Swaps at the interface of a nanobody and a metal-binding protein from Halobacteria

One leucine on a helix of the target makes a good landmark: three side chains of the starting binder meet on it. The target is a metal-binding protein from Halobacteria, perhaps only one domain of it, and the binder is a nanobody. Every structure and every outcome described here was computed, not measured in a laboratory.

Target sequence: MKSQEHIHLHALLFEVRRELEQEGAVPPGAFDTYDEQPVRPTHIHKGKEAHKSGIKLLLKGIRRSIQKHPPPENAPPT
Starting binder sequence: QVQLVESGGGLVQAGDSLTLSCAASGRTDNVIVMGWFRQHPGKEREFVASIFLYGGFTYYADSVKGRFTISRDDVKNMVYLQMNSLKPEDTAVYYCAAFDLSGLDDSDELYAYWGQGTQVTVSS

Modelled complex:
Amino acid sequence: MKSQEHIHLHALLFEVRRELEQEGAVPPGAFDTYDEQPVRPTHIHKGKEAHKSGIKLLLKGIRRSIQKHPPPENAPPT
Amino acid sequence: QVQLVESGGGLVQAGDSLTLSCAASGRTDNVIVMGWFRQHPGKEREFVASIFLYGGFTYYADSVKGRFTISRDDVKNMVYLQMNSLKPEDTAVYYCAAFDLSGLDDSDELYAYWGQGTQVTVSS
Repeated sequence: MKSQEHIHLHALLFEVRRELEQEGAVPPGAFDTYDEQPVRPTHIHKGKEAHKSGIKLLLKGIRRSIQKHPPPENAPPT
Repeated sequence: QVQLVESGGGLVQAGDSLTLSCAASGRTDNVIVMGWFRQHPGKEREFVASIFLYGGFTYYADSVKGRFTISRDDVKNMVYLQMNSLKPEDTAVYYCAAFDLSGLDDSDELYAYWGQGTQVTVSS
């Protein structure tokens, strides 16, 4: 699997973070370690390990946010 | 463990539509993303589409954006890929895959669970 798959998952999870922030579901500091490193989904020239590191950091924050404020994941399609 | 079974593949003409289904059994709350990948003959698997299961947010490869739609039915534990305006270039084996939140430390593949694949053939 090439780094593009890592980029696409990174982009998905970055958008998930933004949704959780808009809902007010993010605990303080949940994404600090992600914010301290420079790699973003738009950095398509970075390798798969850089994107995987960002993915791991996003998932840490997402997991903390879901455990405290689980979204209504079974909501009907719009 | 999670088991994924794809269905709905077949032979169609260019311009046709086709819906793929992925039945997921044994799914836990730790499965947070499901996606579709495809593999052309002699090539590596490539990303097609993904859906975040909490909230339904989606992401697509540029080559399919606007033509393909990923969706889900959580009551039936199903994920779907609606494929419209099919082209011969879409001919591939299509795989359903699942990403488990708790399995992050494995470095070889992001998606831990894969189906057997379903063949889609688009003739010109």

Residues are counted straight along each chain as shown. The landmark is the target's L12, touched by the binder's V33, F57 and Y59. Around it the target offers more greasy surface (L9, L13, V16, L59) and a rim of charge, with E5 and E15 negative and K52, K56 and R63 positive. The binder covers this with CDR2 residues such as F52 and a long CDR3 running from F99 to L110. In each round, swaps are made in the working design, the best one so far, and are kept only if the new version is predicted to be better.

Problem: The first round starts from the starting design and makes V33->I, F52->L, S102->T and L110->G. V33 rests on the target's L9 and L12, F52 on L13 and V16, and L110 on H6 and L9; S102 has no steady contact. What does the set do?

Solution: The swaps are predicted to be neutral overall, and the working design stays as it was. The binder resettles: I33 keeps only L12, L52 reaches L12, E15 and V16, and G110 just grazes L9. F99 gains L13 and D108 gains a salt bridge with K52, while F37 loses E5. These gains may offset the contact lost when L110 gives up its side chain.

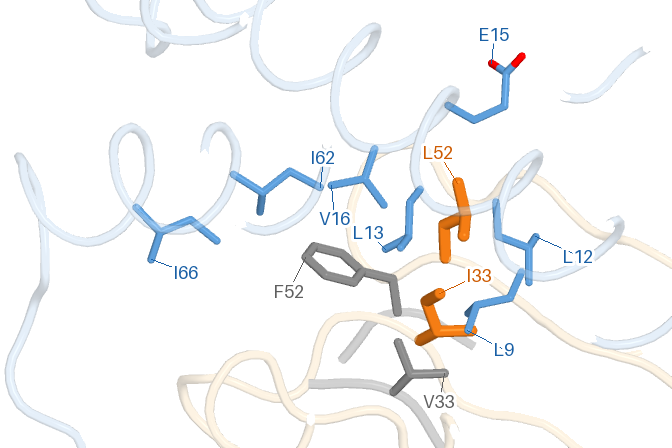
V33->I and F52->L beside the target's L9, L12, L13 and V16, with old side chains gray, new ones orange and target residues blue. Throughout, dashed lines are the polar contacts of just the one model drawn; the description keeps to bonds found in a majority of the models.

Problem: L104, in CDR3, lies against the target's K56 and L59. L104->I moves a branch of the side chain closer to the backbone and keeps it greasy. Does the shape matter?

Solution: The model predicts a gain, so I104 joins the working design. Its backbone now hydrogen-bonds to K52 and its side chain still covers K56, though L59 is let go. Y111 also picks up E5. The branched shape may suit this spot better, since size and greasiness hardly change.

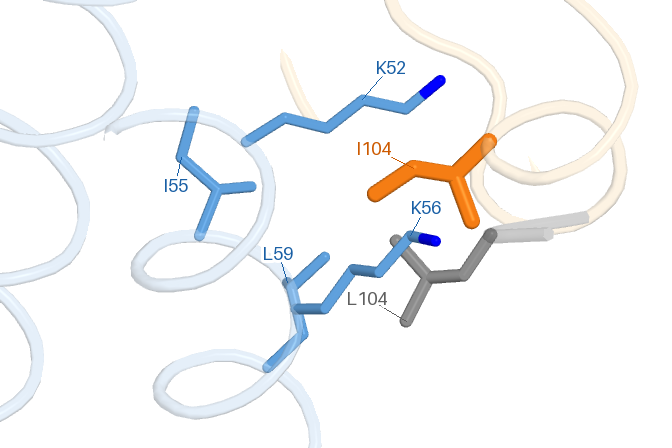
L104->I beside the target's K52, I55, K56 and L59.

Problem: This round combines S50->G, Y54->E, D105->G and L110->Y. S50 only brushes the target's L12; Y54 covers I66, P71, A75 and P76; D105 forms a salt bridge with K56; L110 sits on H6, L9 and K52. Can the interface absorb all four?

Solution: A large predicted loss follows, and the swaps are dropped. The model no longer settles on a placement for the binder, so there are no new contacts to read. Removing D105's charge opposite K56 may contribute, but nothing here separates it from the other three swaps.

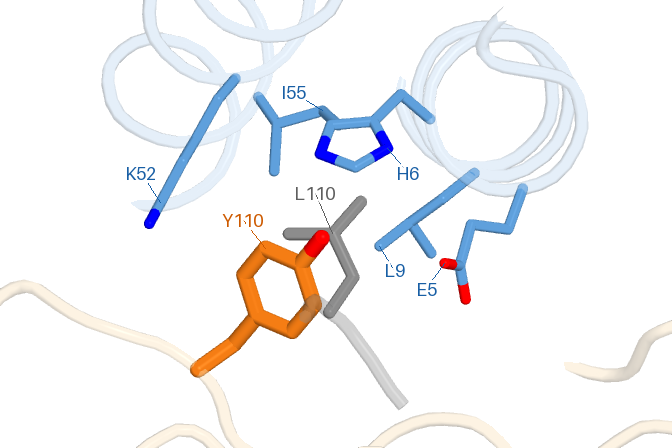
L110->Y, with the variant laid onto the earlier design's pose, near the target's E5, H6, L9, K52 and I55.

Problem: D29->N, N30->D, I51->M and F52->I fall in CDR1 and CDR2. D29 leans on the target's P77, which N30 only grazes; I51 grazes L12; F52 covers L12, L13, V16 and I62. What becomes of this side of the binder?

Solution: The modelled interface deteriorates, and the working design is unchanged. I52 holds L12, E15 and V16 but loses L13 and I62, and the other three new residues find no steady contact. As the binder shifts, V33 loses L9 and Y59 loses A11, while Y54 gains E19 and L20. Isoleucine is smaller than phenylalanine, which may leave greasy surface uncovered.

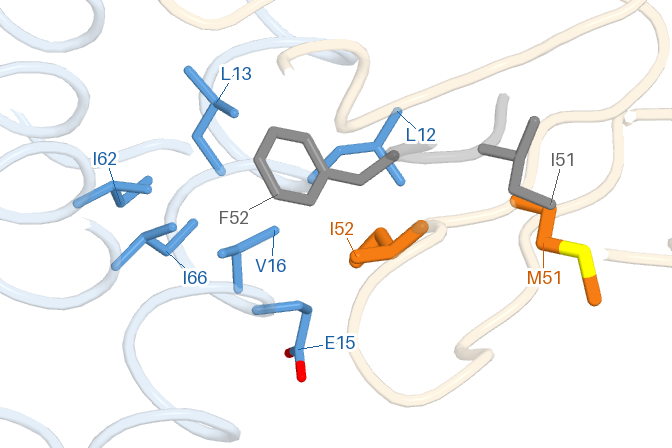
F52->I and I51->M near the target's L12, L13, E15, V16, I62 and I66.

Problem: Two swaps come together: D29->V, at the CDR1 residue leaning on the target's P77, and T58->W, at a CDR2 residue that only skims L12. Does more greasy bulk help?

Solution: This version is less likely to bind, by the model, and is set aside. V29 has no steady contact, and W58, for all its size, still only skims L12. The added bulk seems to buy no new contact, though which swap costs more is unclear.

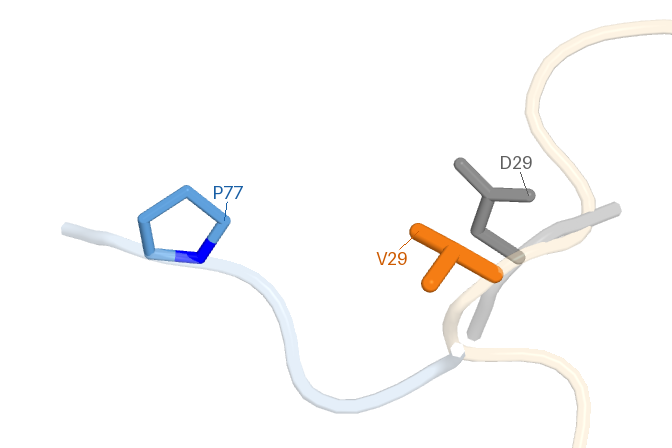
D29->V beside the target's P77.

Problem: T58->I is now tried alone. The threonine makes a slight contact with the target's L12. Would a greasier side chain of similar size do better there?

Solution: No: the swap is predicted to impair binding, and T58 stays. I58 loses even the slight touch on L12, and Y111, over in CDR3, lets go of E5. These small changes do not fully explain the result.

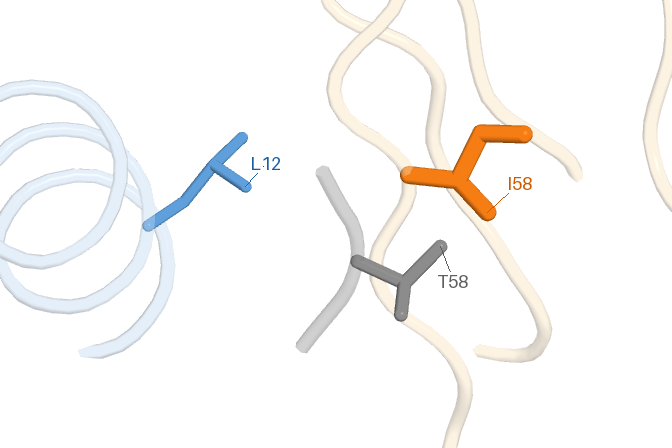
T58->I beside the target's L12.

Problem: I104 hydrogen-bonds through its backbone to the target's K52 and rests its side chain on K56. I104->D puts a negative charge near those two lysines. Can charge replace grease?

Solution: The model calls this deleterious, and I104 is retained. D104 has no steady contact: the backbone bond and the cover over K56 both go, and Y111 loses E5. Opposite charges attract, but the short, polar aspartate apparently cannot make up for the lost greasy contact.

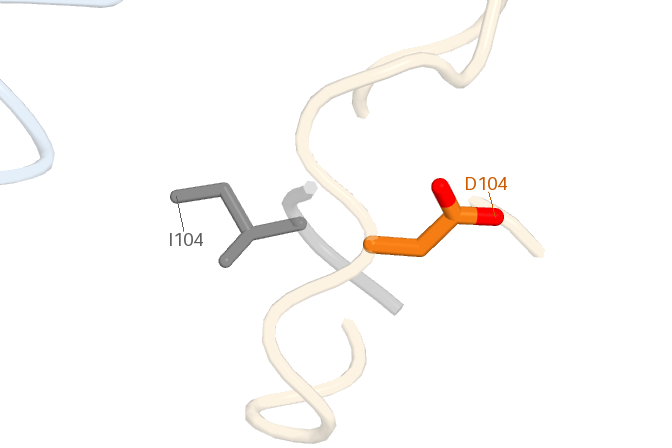
I104->D, with the old binder laid onto the new pose and no target residue close enough to be drawn.

Problem: Y54->L and L110->N are paired. Y54 spreads over the target's I66, P71, A75 and P76, while L110 touches H6, L9 and K52. How does the pair fare?

Solution: There is a predicted loss, so neither swap is carried forward. L54 keeps only I66, and N110 has no steady contact. The binder moves, R45 forms a salt bridge with E5, and F52 loses L12 and L13. A polar asparagine is a poor match for L9, which may be part of the cause.

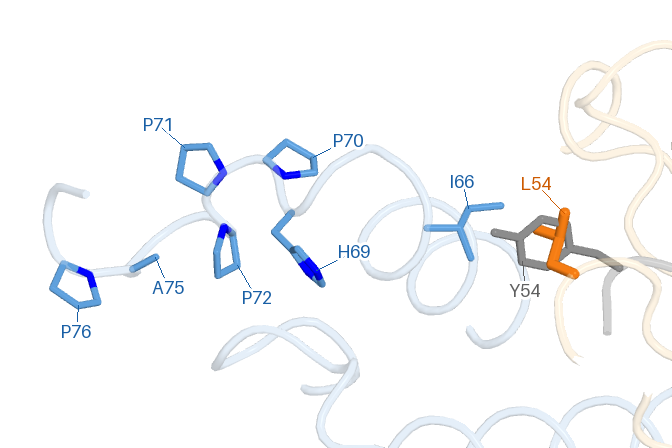
Y54->L near the target's I66, H69, P70, P71, P72, A75 and P76.

Problem: D105->E keeps the negative charge on a longer side chain; D105 pairs with the target's K56. L110->Q makes a greasy residue polar where L110 meets H6, L9 and K52. Is either contact kept?

Solution: Neither is, and the modelled interface is worse, so both swaps are discarded. E105 merely grazes R63 and Q110 has no steady contact. I104 gains L59 and Y111 gains L9 in the shifted arrangement, but V33 loses L9. The same charge at a different length may not fit the same partner.

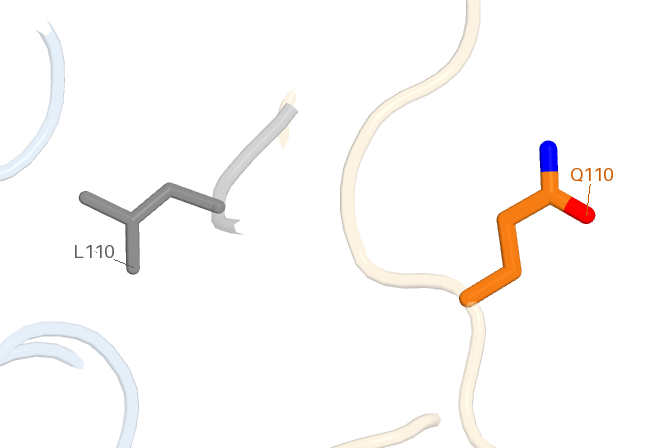
L110->Q, with the old binder laid onto the new pose and no target residue close enough to be drawn.

Problem: L101, in CDR3, only brushes the target's L59 and R63. L101->E gives up grease for a negative charge. What does R63 make of it?

Solution: The swap is predicted to improve binding, and E101 enters the working design. It forms a salt bridge with R63, and L110 gains contact with E5. The likely reason is simple: a negative side chain now faces a positive one that leucine could not pair with.

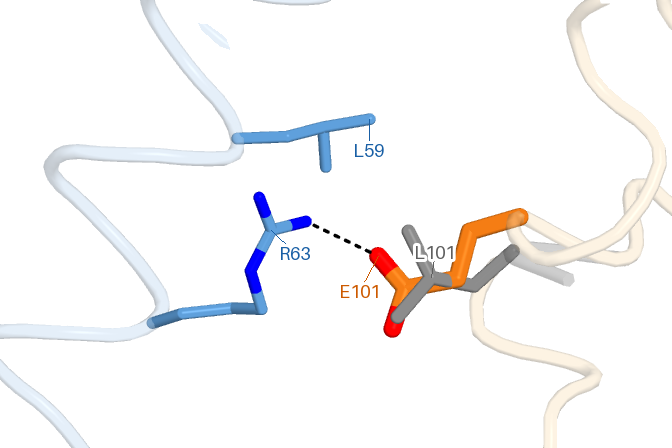
L101->E beside the target's L59 and R63.

Problem: Four swaps trim larger side chains: Y54->S, Y59->L, F99->L and Y111->T. Y54 grazes the target's I66; Y59 covers H8, A11 and L12; F99 covers L9 and L59; Y111 rests on E5 and bonds to it through its backbone. How much of this can go?

Solution: Not all of it at once, by the model, which predicts a large loss and finds no dependable placement. The working design stands. Losing four aromatic rings together probably strips away too much contact, but no single swap can be blamed.

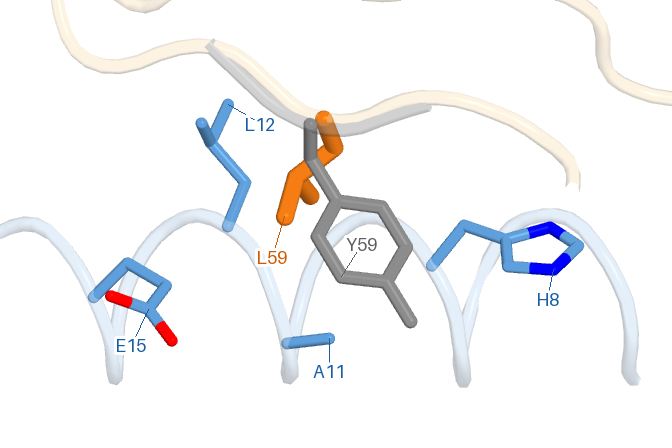
Y59->L, with the variant laid onto the earlier design's pose, near the target's H8, A11, L12 and E15.

Problem: F99->L returns with a different partner, S50->D. F99 lies on the target's L9 and L59, and S50 lightly touches L12. Is the ring at 99 needed?

Solution: Binding is predicted to be badly impaired, and both swaps are rejected. L99 keeps L9 but loses L59, while D50 only grazes L9 and L12. Elsewhere F47 loses Q4 and L110 loses E5. The smaller leucine may cover too little, though D50 could share the blame.

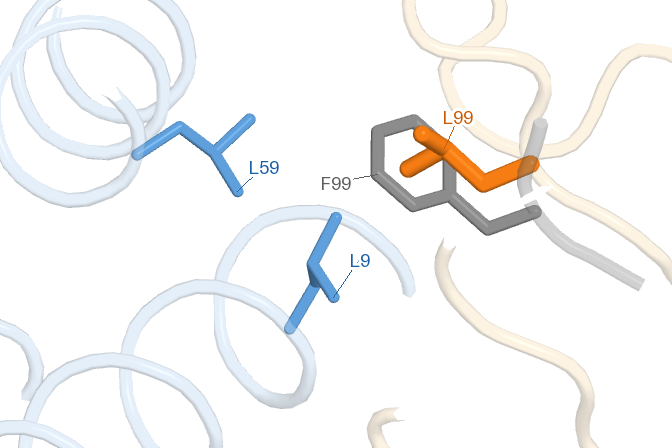
F99->L beside the target's L9 and L59.

Problem: Y59->N is tested alone. The tyrosine covers the target's H8, A11 and L12. What if a small polar residue takes its place?

Solution: It is predicted to be neutral, so Y59 stays. N59 still touches L12, and its side chain hydrogen-bonds to the backbone of H8, but A11 is lost. The new polar bond may roughly pay for the lost ring.

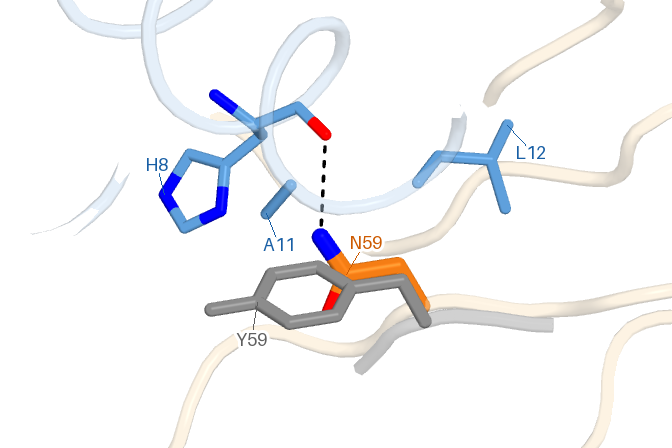
Y59->N beside the target's H8, A11 and L12.

Problem: F52->M, I104->V, S107->L and L110->I all swap in greasy residues. F52 covers the target's L12, L13, V16, I62 and I66; I104 rests on K52 and K56; L110 touches E5, H6, L9 and K52. I104 and S107 also bond to K52 through their backbones, as L110 does to E5. Do close relatives suffice?

Solution: They are predicted to do worse, and the working design keeps its originals. M52 holds only L13 and V16, V104 moves to L59, and I110 loses K52 and its backbone bond. L107 gains K52, I55 and K56, but D105 gives up its salt bridge with K56. That lost charge pair may matter, though four swaps are entangled.

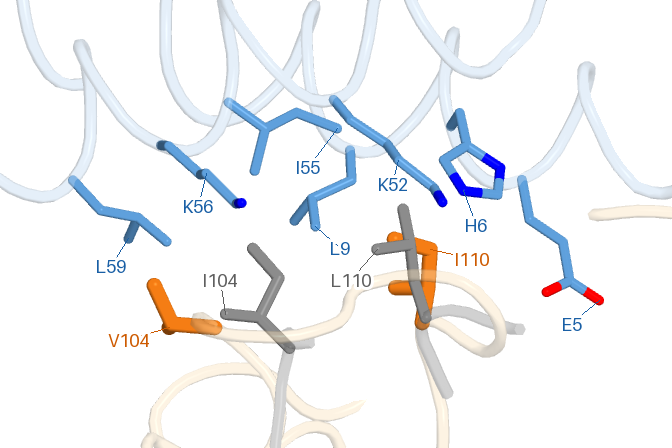
L110->I and I104->V near the target's E5, H6, L9, K52, I55, K56 and L59.

Problem: V33->R replaces a small greasy CDR1 residue, seated on the target's L9 and L12, with a long positive one. Can the site take it?

Solution: The predicted loss is large, and V33 remains. The model finds no reliable placement for the binder. A positive charge facing two leucines has little to pair with, which probably explains the failure.

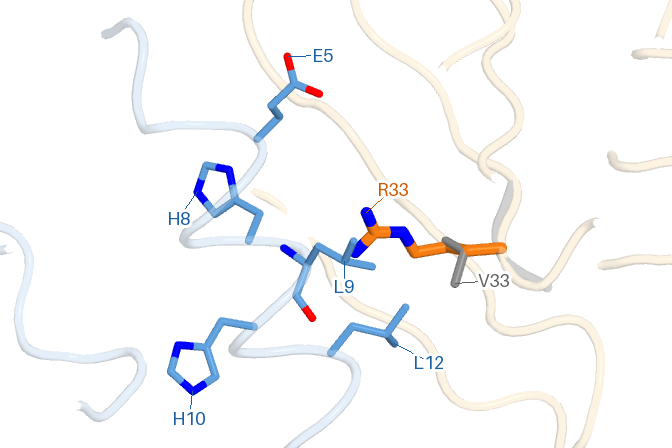
V33->R, with the variant laid onto the earlier design's pose, near the target's E5, H8, L9, H10 and L12.

Problem: M34->T changes a CDR1 residue with no steady target contact, and Y54->P changes one that grazes the target's I66. Can swaps this quiet matter?

Solution: Together they are predicted to be beneficial, and both are carried forward. T34 still has no steady contact and P54 still grazes I66. F47 loses Q4, Y59 loses H8 and L110 loses E5, so the contacts do not explain the gain, and neither swap can be credited alone.

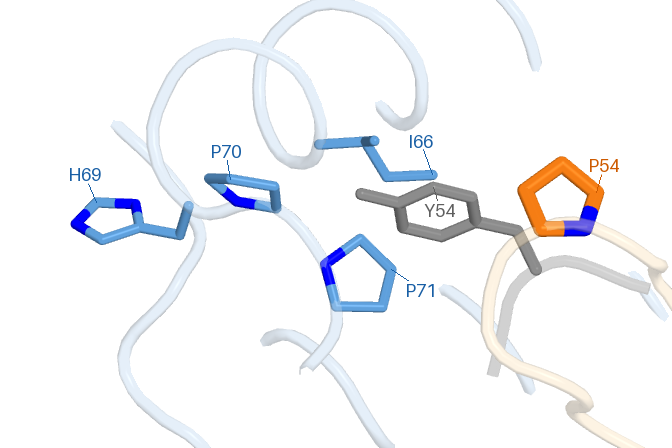
Y54->P near the target's I66, H69, P70 and P71.

Problem: D108 bonds through its backbone to the target's H6, but its negative charge lies close to E49, also negative. D108->E lengthens the side chain. Does that ease the clash of charges?

Solution: Overall the model sees no real difference, and D108 stays for now. E108 keeps the backbone bond and forms a salt bridge with K48. The longer reach probably lets it find a positive partner, but with no clear predicted benefit.

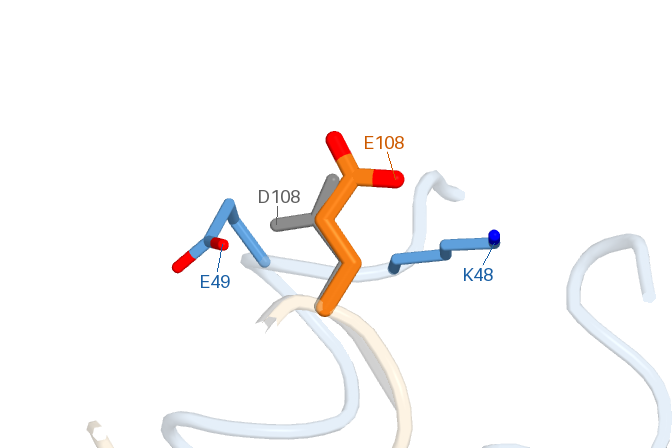
D108->E beside the target's K48 and E49.

Problem: D108->E now comes with I32->V, G103->L and D106->L. I32 rests on the target's L59, G103 and D106 have no steady contact, and D108 is as before. What does the company change?

Solution: This version is more likely to bind, by the model, and all four swaps enter the working design. Yet none of the new residues has a steady contact, S107 loses its backbone bond to K52, and L110 loses K52. The contacts leave the gain unexplained. Since D108->E alone was neutral, the credit may lie with the others or with the combination.

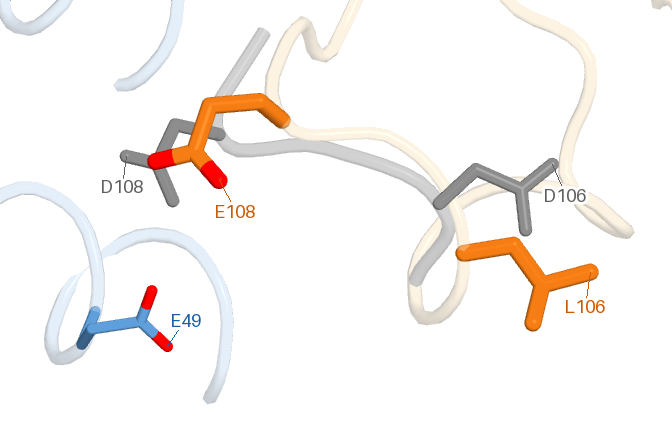
D108->E and D106->L near the target's E49.

Problem: P54->A, F57->L, D105->W and L110->Y are made together. P54 grazes the target's I66, F57 covers V16 and E19, D105 pairs with K56, and L110 rests on H6 and L9. Where does this lead?

Solution: To a large predicted loss, so the working design is left alone. Oddly, contacts multiply: Y110 reaches H6, L9, K48, K52 and I55, and its side chain bonds to the backbones of K48 and K52. L57 adds E15, and W105 lies on K56. One candidate cause is the lost salt bridge, since tryptophan carries no charge to offer K56.

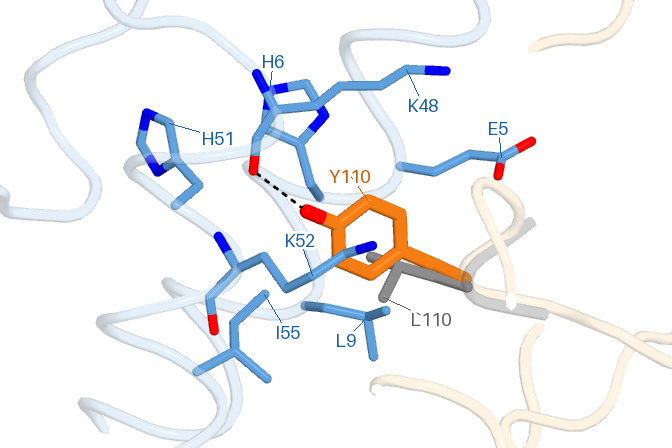
L110->Y near the target's E5, H6, L9, K48, H51, K52 and I55.

The best design overall is therefore the one carrying L104->I, L101->E, M34->T, Y54->P, I32->V, G103->L, D106->L and D108->E. It is predicted to be far better than the start.

Final binder sequence: QVQLVESGGGLVQAGDSLTLSCAASGRTDNVVVTGWFRQHPGKEREFVASIFLPGGFTYYADSVKGRFTISRDDVKNMVYLQMNSLKPEDTAVYYCAAFDESLIDLSEELYAYWGQGTQVTVSS

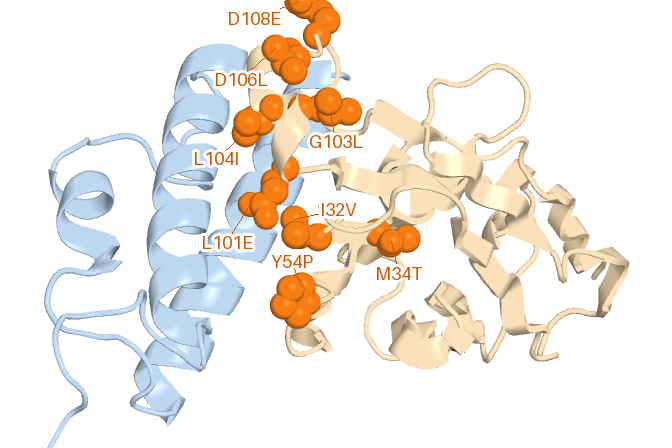
The whole final complex, with the target pale blue, the binder pale orange and the side chains that differ from the start shown as orange spheres.

What does this target want from a binder? For the greasy strip around L9, L12, L13 and V16, the predictions favor greasy side chains. Position 33 should be small and uncharged; arginine there fails on its own. Phenylalanine is the safer choice at 52 and 99, although its replacements were always tested in company. Position 59 is more forgiving, since asparagine does about as well as tyrosine.

For the charged rim, the clearest lesson is glutamate at 101, facing R63. Aspartate at 105, facing K56, looks worth keeping: glycine, glutamate and tryptophan there all came in losing rounds, though never alone. At 104, isoleucine is favored over leucine and aspartate. Threonine should stay at 58, where isoleucine alone does worse.

Leucine at 110 is a cautious choice. Tyrosine, asparagine, glutamine and isoleucine appeared only in losing groups, but glycine sat in a neutral one. The gains involving 32, 34, 54, 103, 106 and 108 belong to groups, not to proven single swaps. Above all, the predictions advise against putting charge against the leucines, giving up a matched charge pair, or trusting a larger number of contacts by itself.